Antibody Fv design against a tetratricopeptide repeat protein

The target is a tetratricopeptide repeat protein from Pseudomonadota, possibly a single domain of it. The site spans helices and a loop, with acidic side chains beside a hydrophobic patch.

Target sequence: MPTENVIQKSAALRGKGKFDDAIELIERSIHNIDPDTKVIAWLEAFRAAKEKGDQALTRKYAELVASEEPDMPSVQDYL

Starting Fv: VH: QVQLVQSGAEVKKPGASVKVSCKASGYSFNNRPLHWVRQAPGQGLEWIGKIFIIEDSVHFNQKFEDRATLTVDRSTSTVYMELSSLRSEDTAVYYCAKGKRREEDYWGQGTTVTVSS VL: DIQMTQSPSSLSASVGDRVTITCRTSGNVKRRLAWYQQKPGKAPKLLIYNIDDLADAVPSRFSGSGSGTDYTLTISSLQPEDFATYYCQHQNSGTSTFGGGTKVEIK

Predicted starting complex, target first:
């Protein structure tokens, strides 16, 4: 599955409220995602965790985003 | 191949504005920030600011915060840097550069902006 | 913001010399310190990232080191193509800062 399609499908699952499915899609796909795009994939998992209301998962994915781009604005309050 | 192609040289009078473009290709444009750096004749490198394209978020060196604007046209993969209220001290070569994760380094060719009365 | 003080501002050296350039920082760079080379009329070129990691296609005579607030770029045996200006750089959350530069000239 192309990298853009995985992220778009994860966002669609999140939009349907299927947060665990959105996160799982990112997790099983991450090692096939282009290195420059990994930050965007983790950002999508972060959004799903945040909208789910799961504070521990939100922090986990905020840290993964920050490992790729330390000053990504949207995750700063969750580190 | 990653490419950053900048607009051509500009000559401006004090008090005017300049808008420099940086067209990106060869990578996922939205996924990395794009930086602007300038260099006055005979001087060192000066960081102006960056744009996180995915989040529409800009960060500036405090020196430029009141005069600089970064915008993006995603349909053409182009970032614009606008600097207003130009002074002779703004005479410089202006570079865009792709934000890098690791060992990669990509810069535009530079745009000379000359401010003279 | 972290301030970057480079020294010396310039130096003269001969081919084959060991050259050392220093960068002193005002705070913790959290390993996000890089070194750039720039030749006249050209964009800067990355040499070293994360204090001591060599960028792609950079000759092994270039090395970086340092800890705390003191960082060093070393050229073990200066070559004719190494006459250039060198900059240290730090990228933190939200901002980036360059050192003032060190011009390496042929003696």

All structures and binding outcomes here are computed, and none is measured. Numbering runs sequentially along each chain, not by an antibody scheme.

The target loop runs from Glu69 through Pro70 and Asp71 to Met72, with Asp36 and Ile40 on a nearby helix. The starting Fv meets the acids with lysines and arginines, and covers Met72 and Pro73 with CDR-H2.

Round 1 puts aspartate in place of heavy-chain Glu55 and proline in place of light-chain Arg32. Predicted binding drops sharply. In the parent sequence, the best design so far, Glu55 hydrogen-bonds to target Ser74 and Arg32 rests on target Pro70. The variant has no reliable pose, so it is only an inference that aspartate is too short.

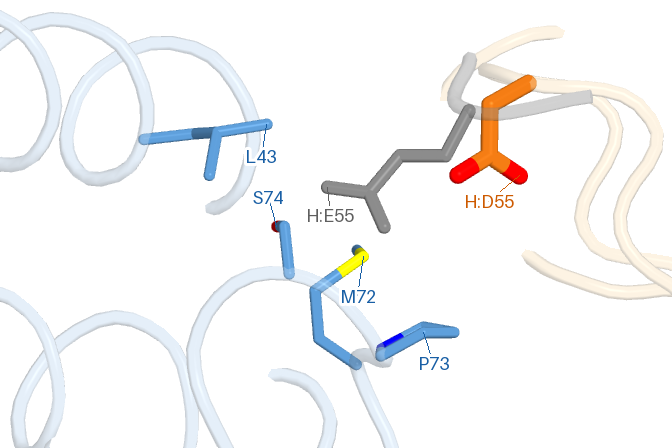
Aspartate in place of heavy-chain Glu55 near target Met72 and Ser74, with the old side chain gray, the new one orange and target residues blue. Dashes in these pictures mark polar contacts in a single prediction; the text goes by what most predictions agree on, which may be fewer bonds.

Round 2 tries asparagine in place of heavy-chain Ser28 and valine in place of heavy-chain Ser57. The call: predicted binding is far up. Position 28, in CDR-H1, goes from grazing target Thr37 to grazing Glu4. Valine keeps the contact with target Pro73 and plausibly suits its nonpolar ring better. Heavy-chain Arg32 also gains salt bridges to target Asp36 and Glu68, and a like-charge encounter between heavy-chain Glu104 and Asp36 disappears. Neither mutation can be credited alone, and both carry forward.

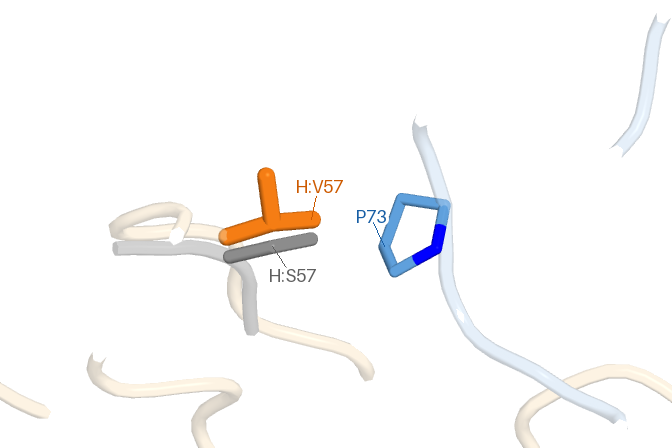
Valine in place of heavy-chain Ser57, beside target Pro73.

Introduced in round 3, tyrosine in place of heavy-chain Arg32 and alanine in place of light-chain Asn92 give a badly compromised predicted affinity. No dependable pose emerges. Tyrosine cannot reproduce arginine's salt bridges, which may matter more than Asn92's faint contact with target Asp71.

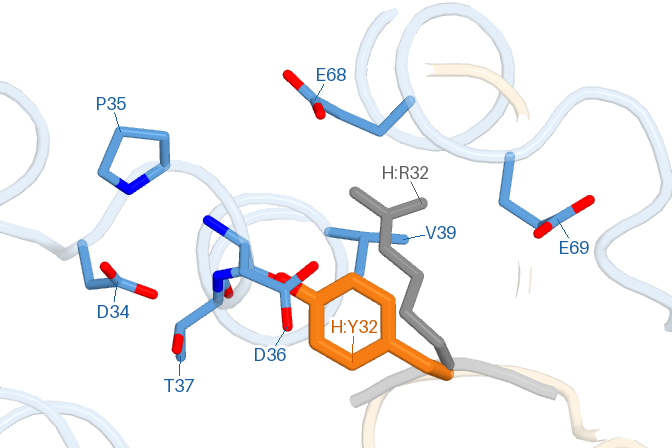
Tyrosine in place of heavy-chain Arg32, laid onto the earlier pose near target Asp36 and Glu68.

For round 4, introduce serine in place of heavy-chain Phe52 and glutamate in place of heavy-chain Ile54, and the result is a steep decline in modelled binding. Phe52 lies across target Glu69, Asp71, Met72 and Pro73, and Ile54 against Ile40, Leu43 and Met72. The variant cannot be placed with confidence, but polar replacements probably undo this packing.

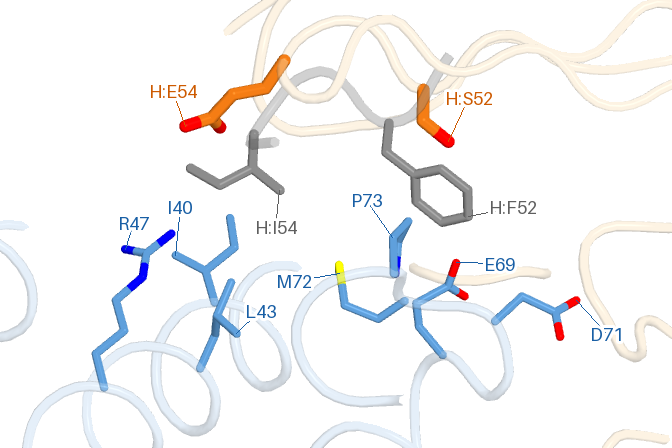
Serine and glutamate in place of heavy-chain Phe52 and Ile54, near target Ile40, Met72 and Pro73.

Round 5 has lysine in place of heavy-chain Ile54 and phenylalanine in place of light-chain Arg32. Its predicted binding trails far behind that of the parent sequence. The pose is uncertain, though lysine would bring charge to the hydrophobic patch, and phenylalanine cannot keep Arg32's salt bridge to target Asp71.

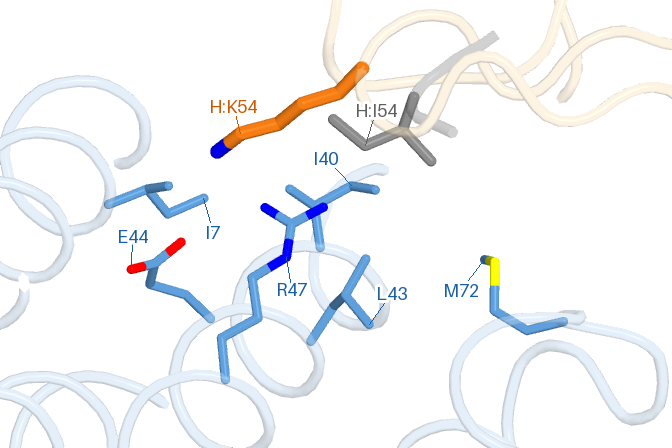
Lysine in place of heavy-chain Ile54, near target Ile40, Leu43 and Met72.

In round 6, valine in place of heavy-chain Asn28 and leucine in place of heavy-chain Glu55 are predicted to render the binder much less sticky. No trustworthy complex results. Asn28 is peripheral, so the likelier cost is Glu55's hydrogen bonding to target Ser74, which leucine cannot supply.

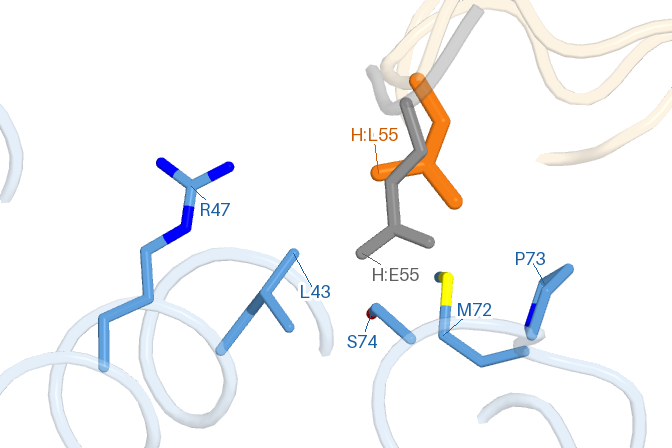
Leucine in place of heavy-chain Glu55, near target Met72 and Ser74.

Given leucine in place of heavy-chain Asn30 and tryptophan in place of heavy-chain Pro33 in round 7, computed binding drops heavily. Asn30 only brushes target Ile40, while Pro33 sits against Glu69. Tryptophan may be too bulky there, but there is no settled pose to check.

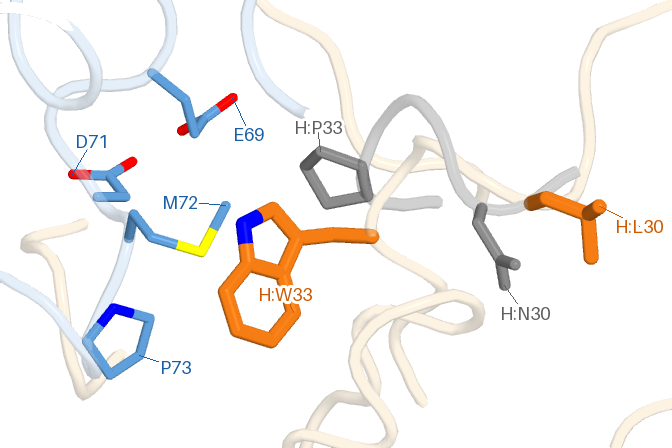
Leucine and tryptophan in place of heavy-chain Asn30 and Pro33, with target Glu69 and Met72.

Round 8 brings phenylalanine in place of heavy-chain Val57 and tryptophan in place of light-chain Arg32. Here the prediction is that binding is down. Phenylalanine still meets target Pro73, but tryptophan holds neither of arginine's partners, Pro70 and Asp71. Heavy-chain Arg102 picks up a salt bridge to Asp71, perhaps softening the loss.

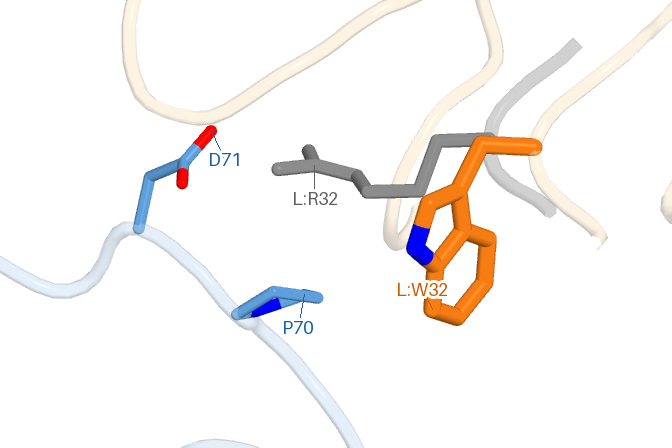
Tryptophan in place of light-chain Arg32, with target Pro70 and Asp71.

In round 9, lysine in place of heavy-chain Pro33 and valine in place of heavy-chain Phe52 give an expected affinity that is severely compromised. Lysine turns packing on target Glu69 into a salt bridge, but valine hardly reaches Met72. The pose shifts, and heavy-chain Asn31 leaves target Thr37. The new charge pair apparently cannot replace broad aromatic packing.

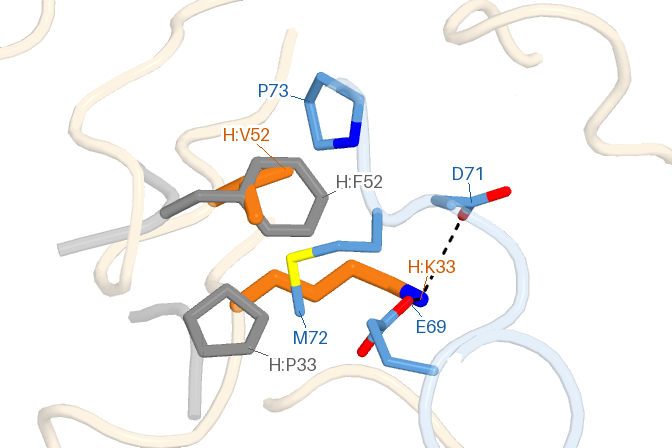
Lysine and valine in place of heavy-chain Pro33 and Phe52, near target Glu69 and Met72.

Put lysine in place of heavy-chain Arg32 and arginine in place of light-chain Ser93, and round 10 yields a large decline in predicted binding. Position 93 gains a backbone hydrogen bond to target Asp71. Lys32, however, merely skims target Asp36, where arginine engages Asp36, Val39 and Glu68, and heavy-chain Lys98 loses its bridge to Asp36. Positive charge alone seems insufficient at position 32.

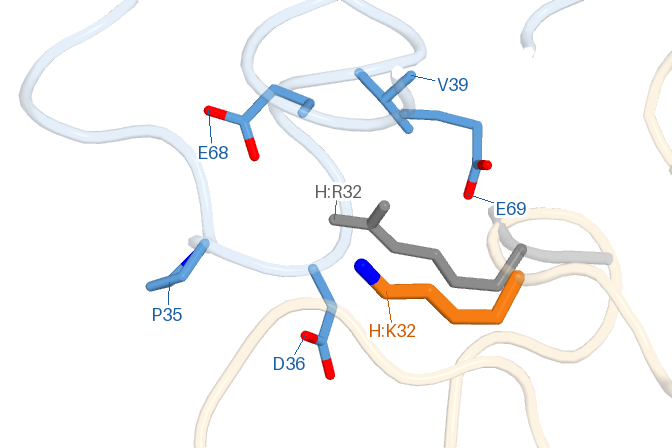
Lysine in place of heavy-chain Arg32, near target Asp36, Val39 and Glu68.

Round 11 pairs lysine in place of heavy-chain Arg32 with leucine in place of heavy-chain Ile54. Modelled binding falls far short of the parent sequence's, and the pose is unresolved. Both mutations look conservative, but one removes arginine's forked hydrogen-bonding group and the other changes the shape facing target Ile40, Leu43 and Met72.

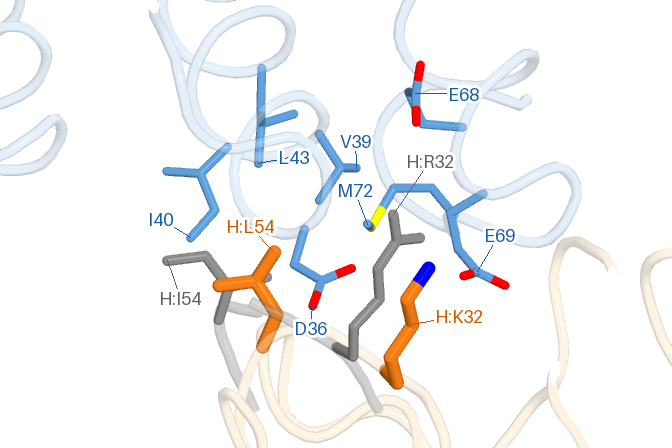
Lysine and leucine in place of heavy-chain Arg32 and Ile54, near target Asp36, Leu43 and Glu68.

In round 12, leucine in place of heavy-chain Asn30 and histidine in place of heavy-chain Arg32 leave the binder far less sticky by prediction. Leucine finds no lasting contact. Histidine hydrogen-bonds to target Asp36, but the salt bridges of Arg32 and heavy-chain Lys98 vanish. New hydrogen bonds from heavy-chain Asn28 to target Asp36 and Thr37 apparently do not compensate.

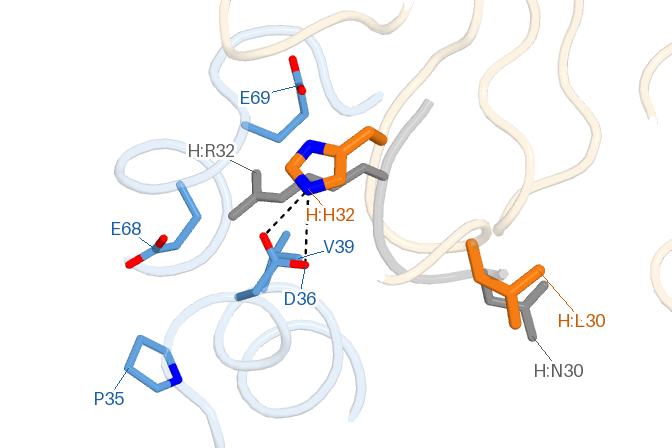
Leucine and histidine in place of heavy-chain Asn30 and Arg32, near target Asp36 and Glu68.

With aspartate in place of heavy-chain Asn28 and lysine in place of light-chain Arg32 in round 13, predicted binding plunges. Position 28 loses its slight touch on target Glu4. Lysine gives up the bridge to target Asp71 and scarcely meets Pro70, perhaps for lack of reach.

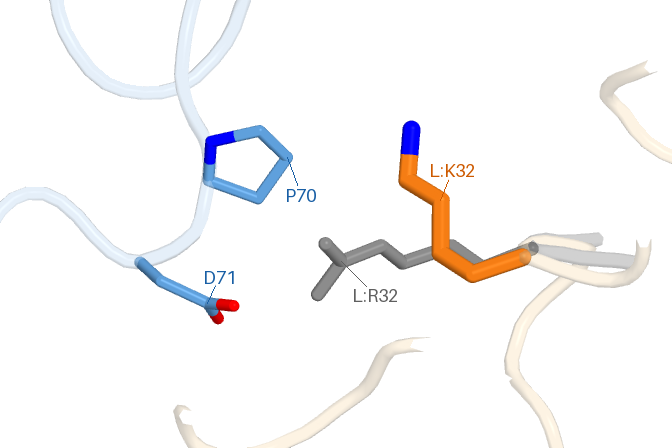
Lysine in place of light-chain Arg32, with target Pro70 and Asp71.

The call for round 14, aspartate in place of heavy-chain Asn28 and isoleucine in place of heavy-chain Val57: computed binding is far down. Isoleucine stays on target Pro73, aspartate makes no stable contact, and heavy-chain Arg101 loses its packing against target Glu68. These small changes hardly explain the loss. Asp28 appears in round 13 too, so repulsion from the acidic site is one possibility.

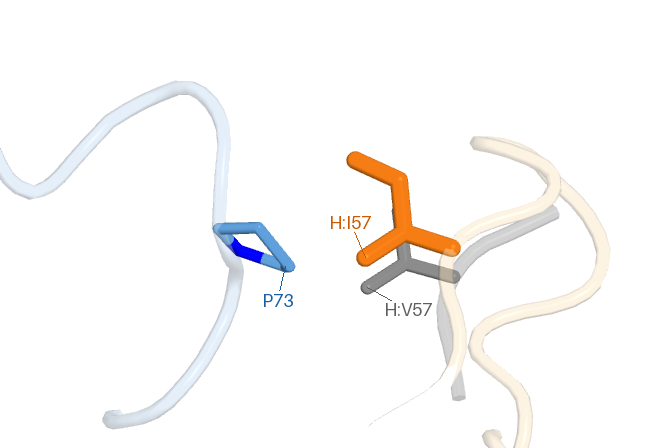
Isoleucine in place of heavy-chain Val57, beside target Pro73.

Introduced in round 15, proline in place of light-chain Ser93 and tyrosine in place of light-chain Gly94 give an improved predicted affinity. In CDR-L3, proline presses against target Asp71 and Gln76, where serine only grazes Asp71. Tyrosine brushes Gln76 and forfeits glycine's backbone hydrogen bond to Asp71, but light-chain Gln91 now bonds to that acid. These gains may outweigh losses elsewhere, including heavy-chain Arg32's bridge to target Asp36. Both mutations join the parent sequence.

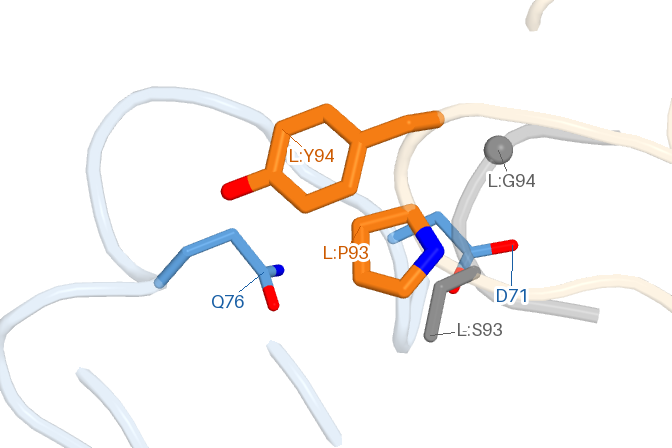
Proline and tyrosine in place of light-chain Ser93 and Gly94, with target Asp71 and Gln76.

For round 16, introduce valine in place of heavy-chain Lys50 and tyrosine in place of heavy-chain Glu55, and a major decline in expected binding follows. There is no credible pose. Valine cannot keep Lys50's salt bridge to target Asp71, and tyrosine probably disrupts the hydrogen bonds to Ser74.

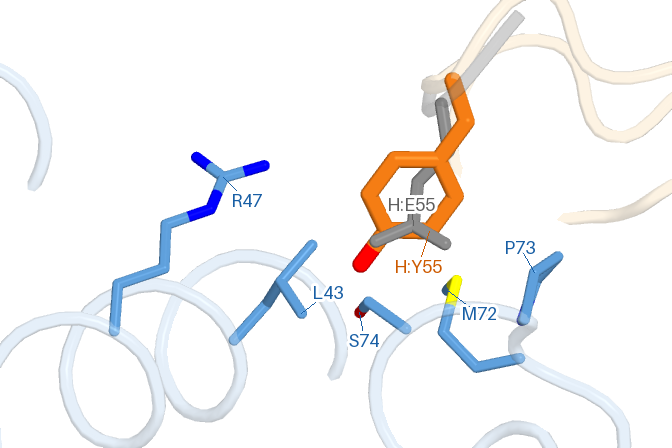
Tyrosine in place of heavy-chain Glu55, laid onto the earlier pose near target Met72 and Ser74.

Round 17 has serine in place of heavy-chain Asn31 and histidine in place of heavy-chain Arg32. Its predicted binding surpasses that of the parent sequence, and both are kept. Serine retains the hydrogen bond to the backbone of target Asp36 but leaves Ile40. Histidine trades arginine's hold on target Glu68 for a hydrogen bond to Glu69. The contrast with round 12 may reflect the different companion mutation, or a parent sequence in which Arg32 has already lost Asp36.

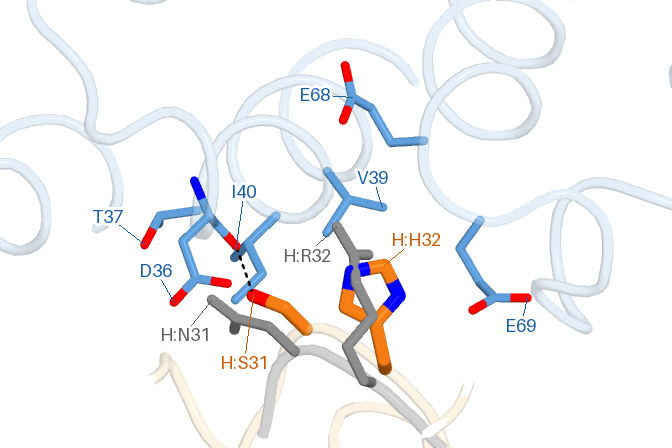
Serine and histidine in place of heavy-chain Asn31 and Arg32, near target Asp36, Glu68 and Glu69.

The best design combines rounds 2, 15 and 17, and is predicted to bind far better than the start.

Final Fv: VH: QVQLVQSGAEVKKPGASVKVSCKASGYNFNSHPLHWVRQAPGQGLEWIGKIFIIEDVVHFNQKFEDRATLTVDRSTSTVYMELSSLRSEDTAVYYCAKGKRREEDYWGQGTTVTVSS VL: DIQMTQSPSSLSASVGDRVTITCRTSGNVKRRLAWYQQKPGKAPKLLIYNIDDLADAVPSRFSGSGSGTDYTLTISSLQPEDFATYYCQHQNPYTSTFGGGTKVEIK

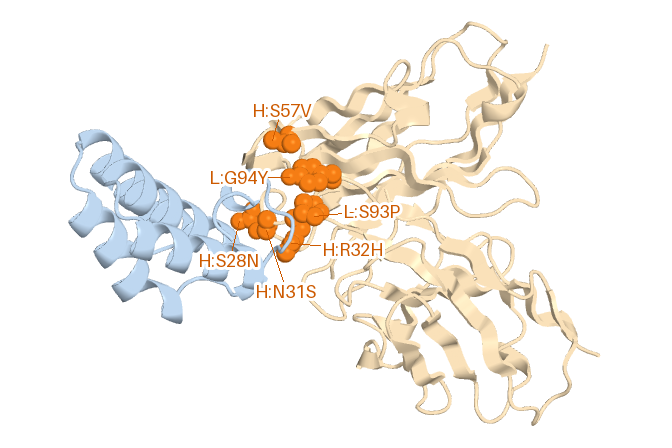
The whole final complex, with the target pale blue, the binder pale orange and side chains that differ from the start as orange spheres.

Since all mutations come in pairs, preferences at single positions are inferences. The predictions favor a nonpolar CDR-H2 surface over target Leu43, Met72 and Pro73: aromatic heavy-chain Phe52, with branched Ile54 and Val57. Beside these, heavy-chain Glu55 supplies a long hydrogen-bond acceptor for target Ser74.

They also favor basic or polar partners for the target's acids. Asp71 takes heavy-chain Lys50 and light-chain Arg32 and Gln91, with light-chain Pro93 packed alongside, and Glu68 takes heavy-chain Arg101. In CDR-H1, Asn28 and Ser31 hydrogen-bond around target Asp36, compact Pro33 rests on Glu69, and position 32 accepts arginine or histidine depending on context.

The predictions disfavor variants that shrink heavy-chain Phe52, put charge at heavy-chain position 54, replace heavy-chain Glu55 or add an acid at heavy-chain position 28. They also argue against treating lysine as a substitute for Arg32 in either chain.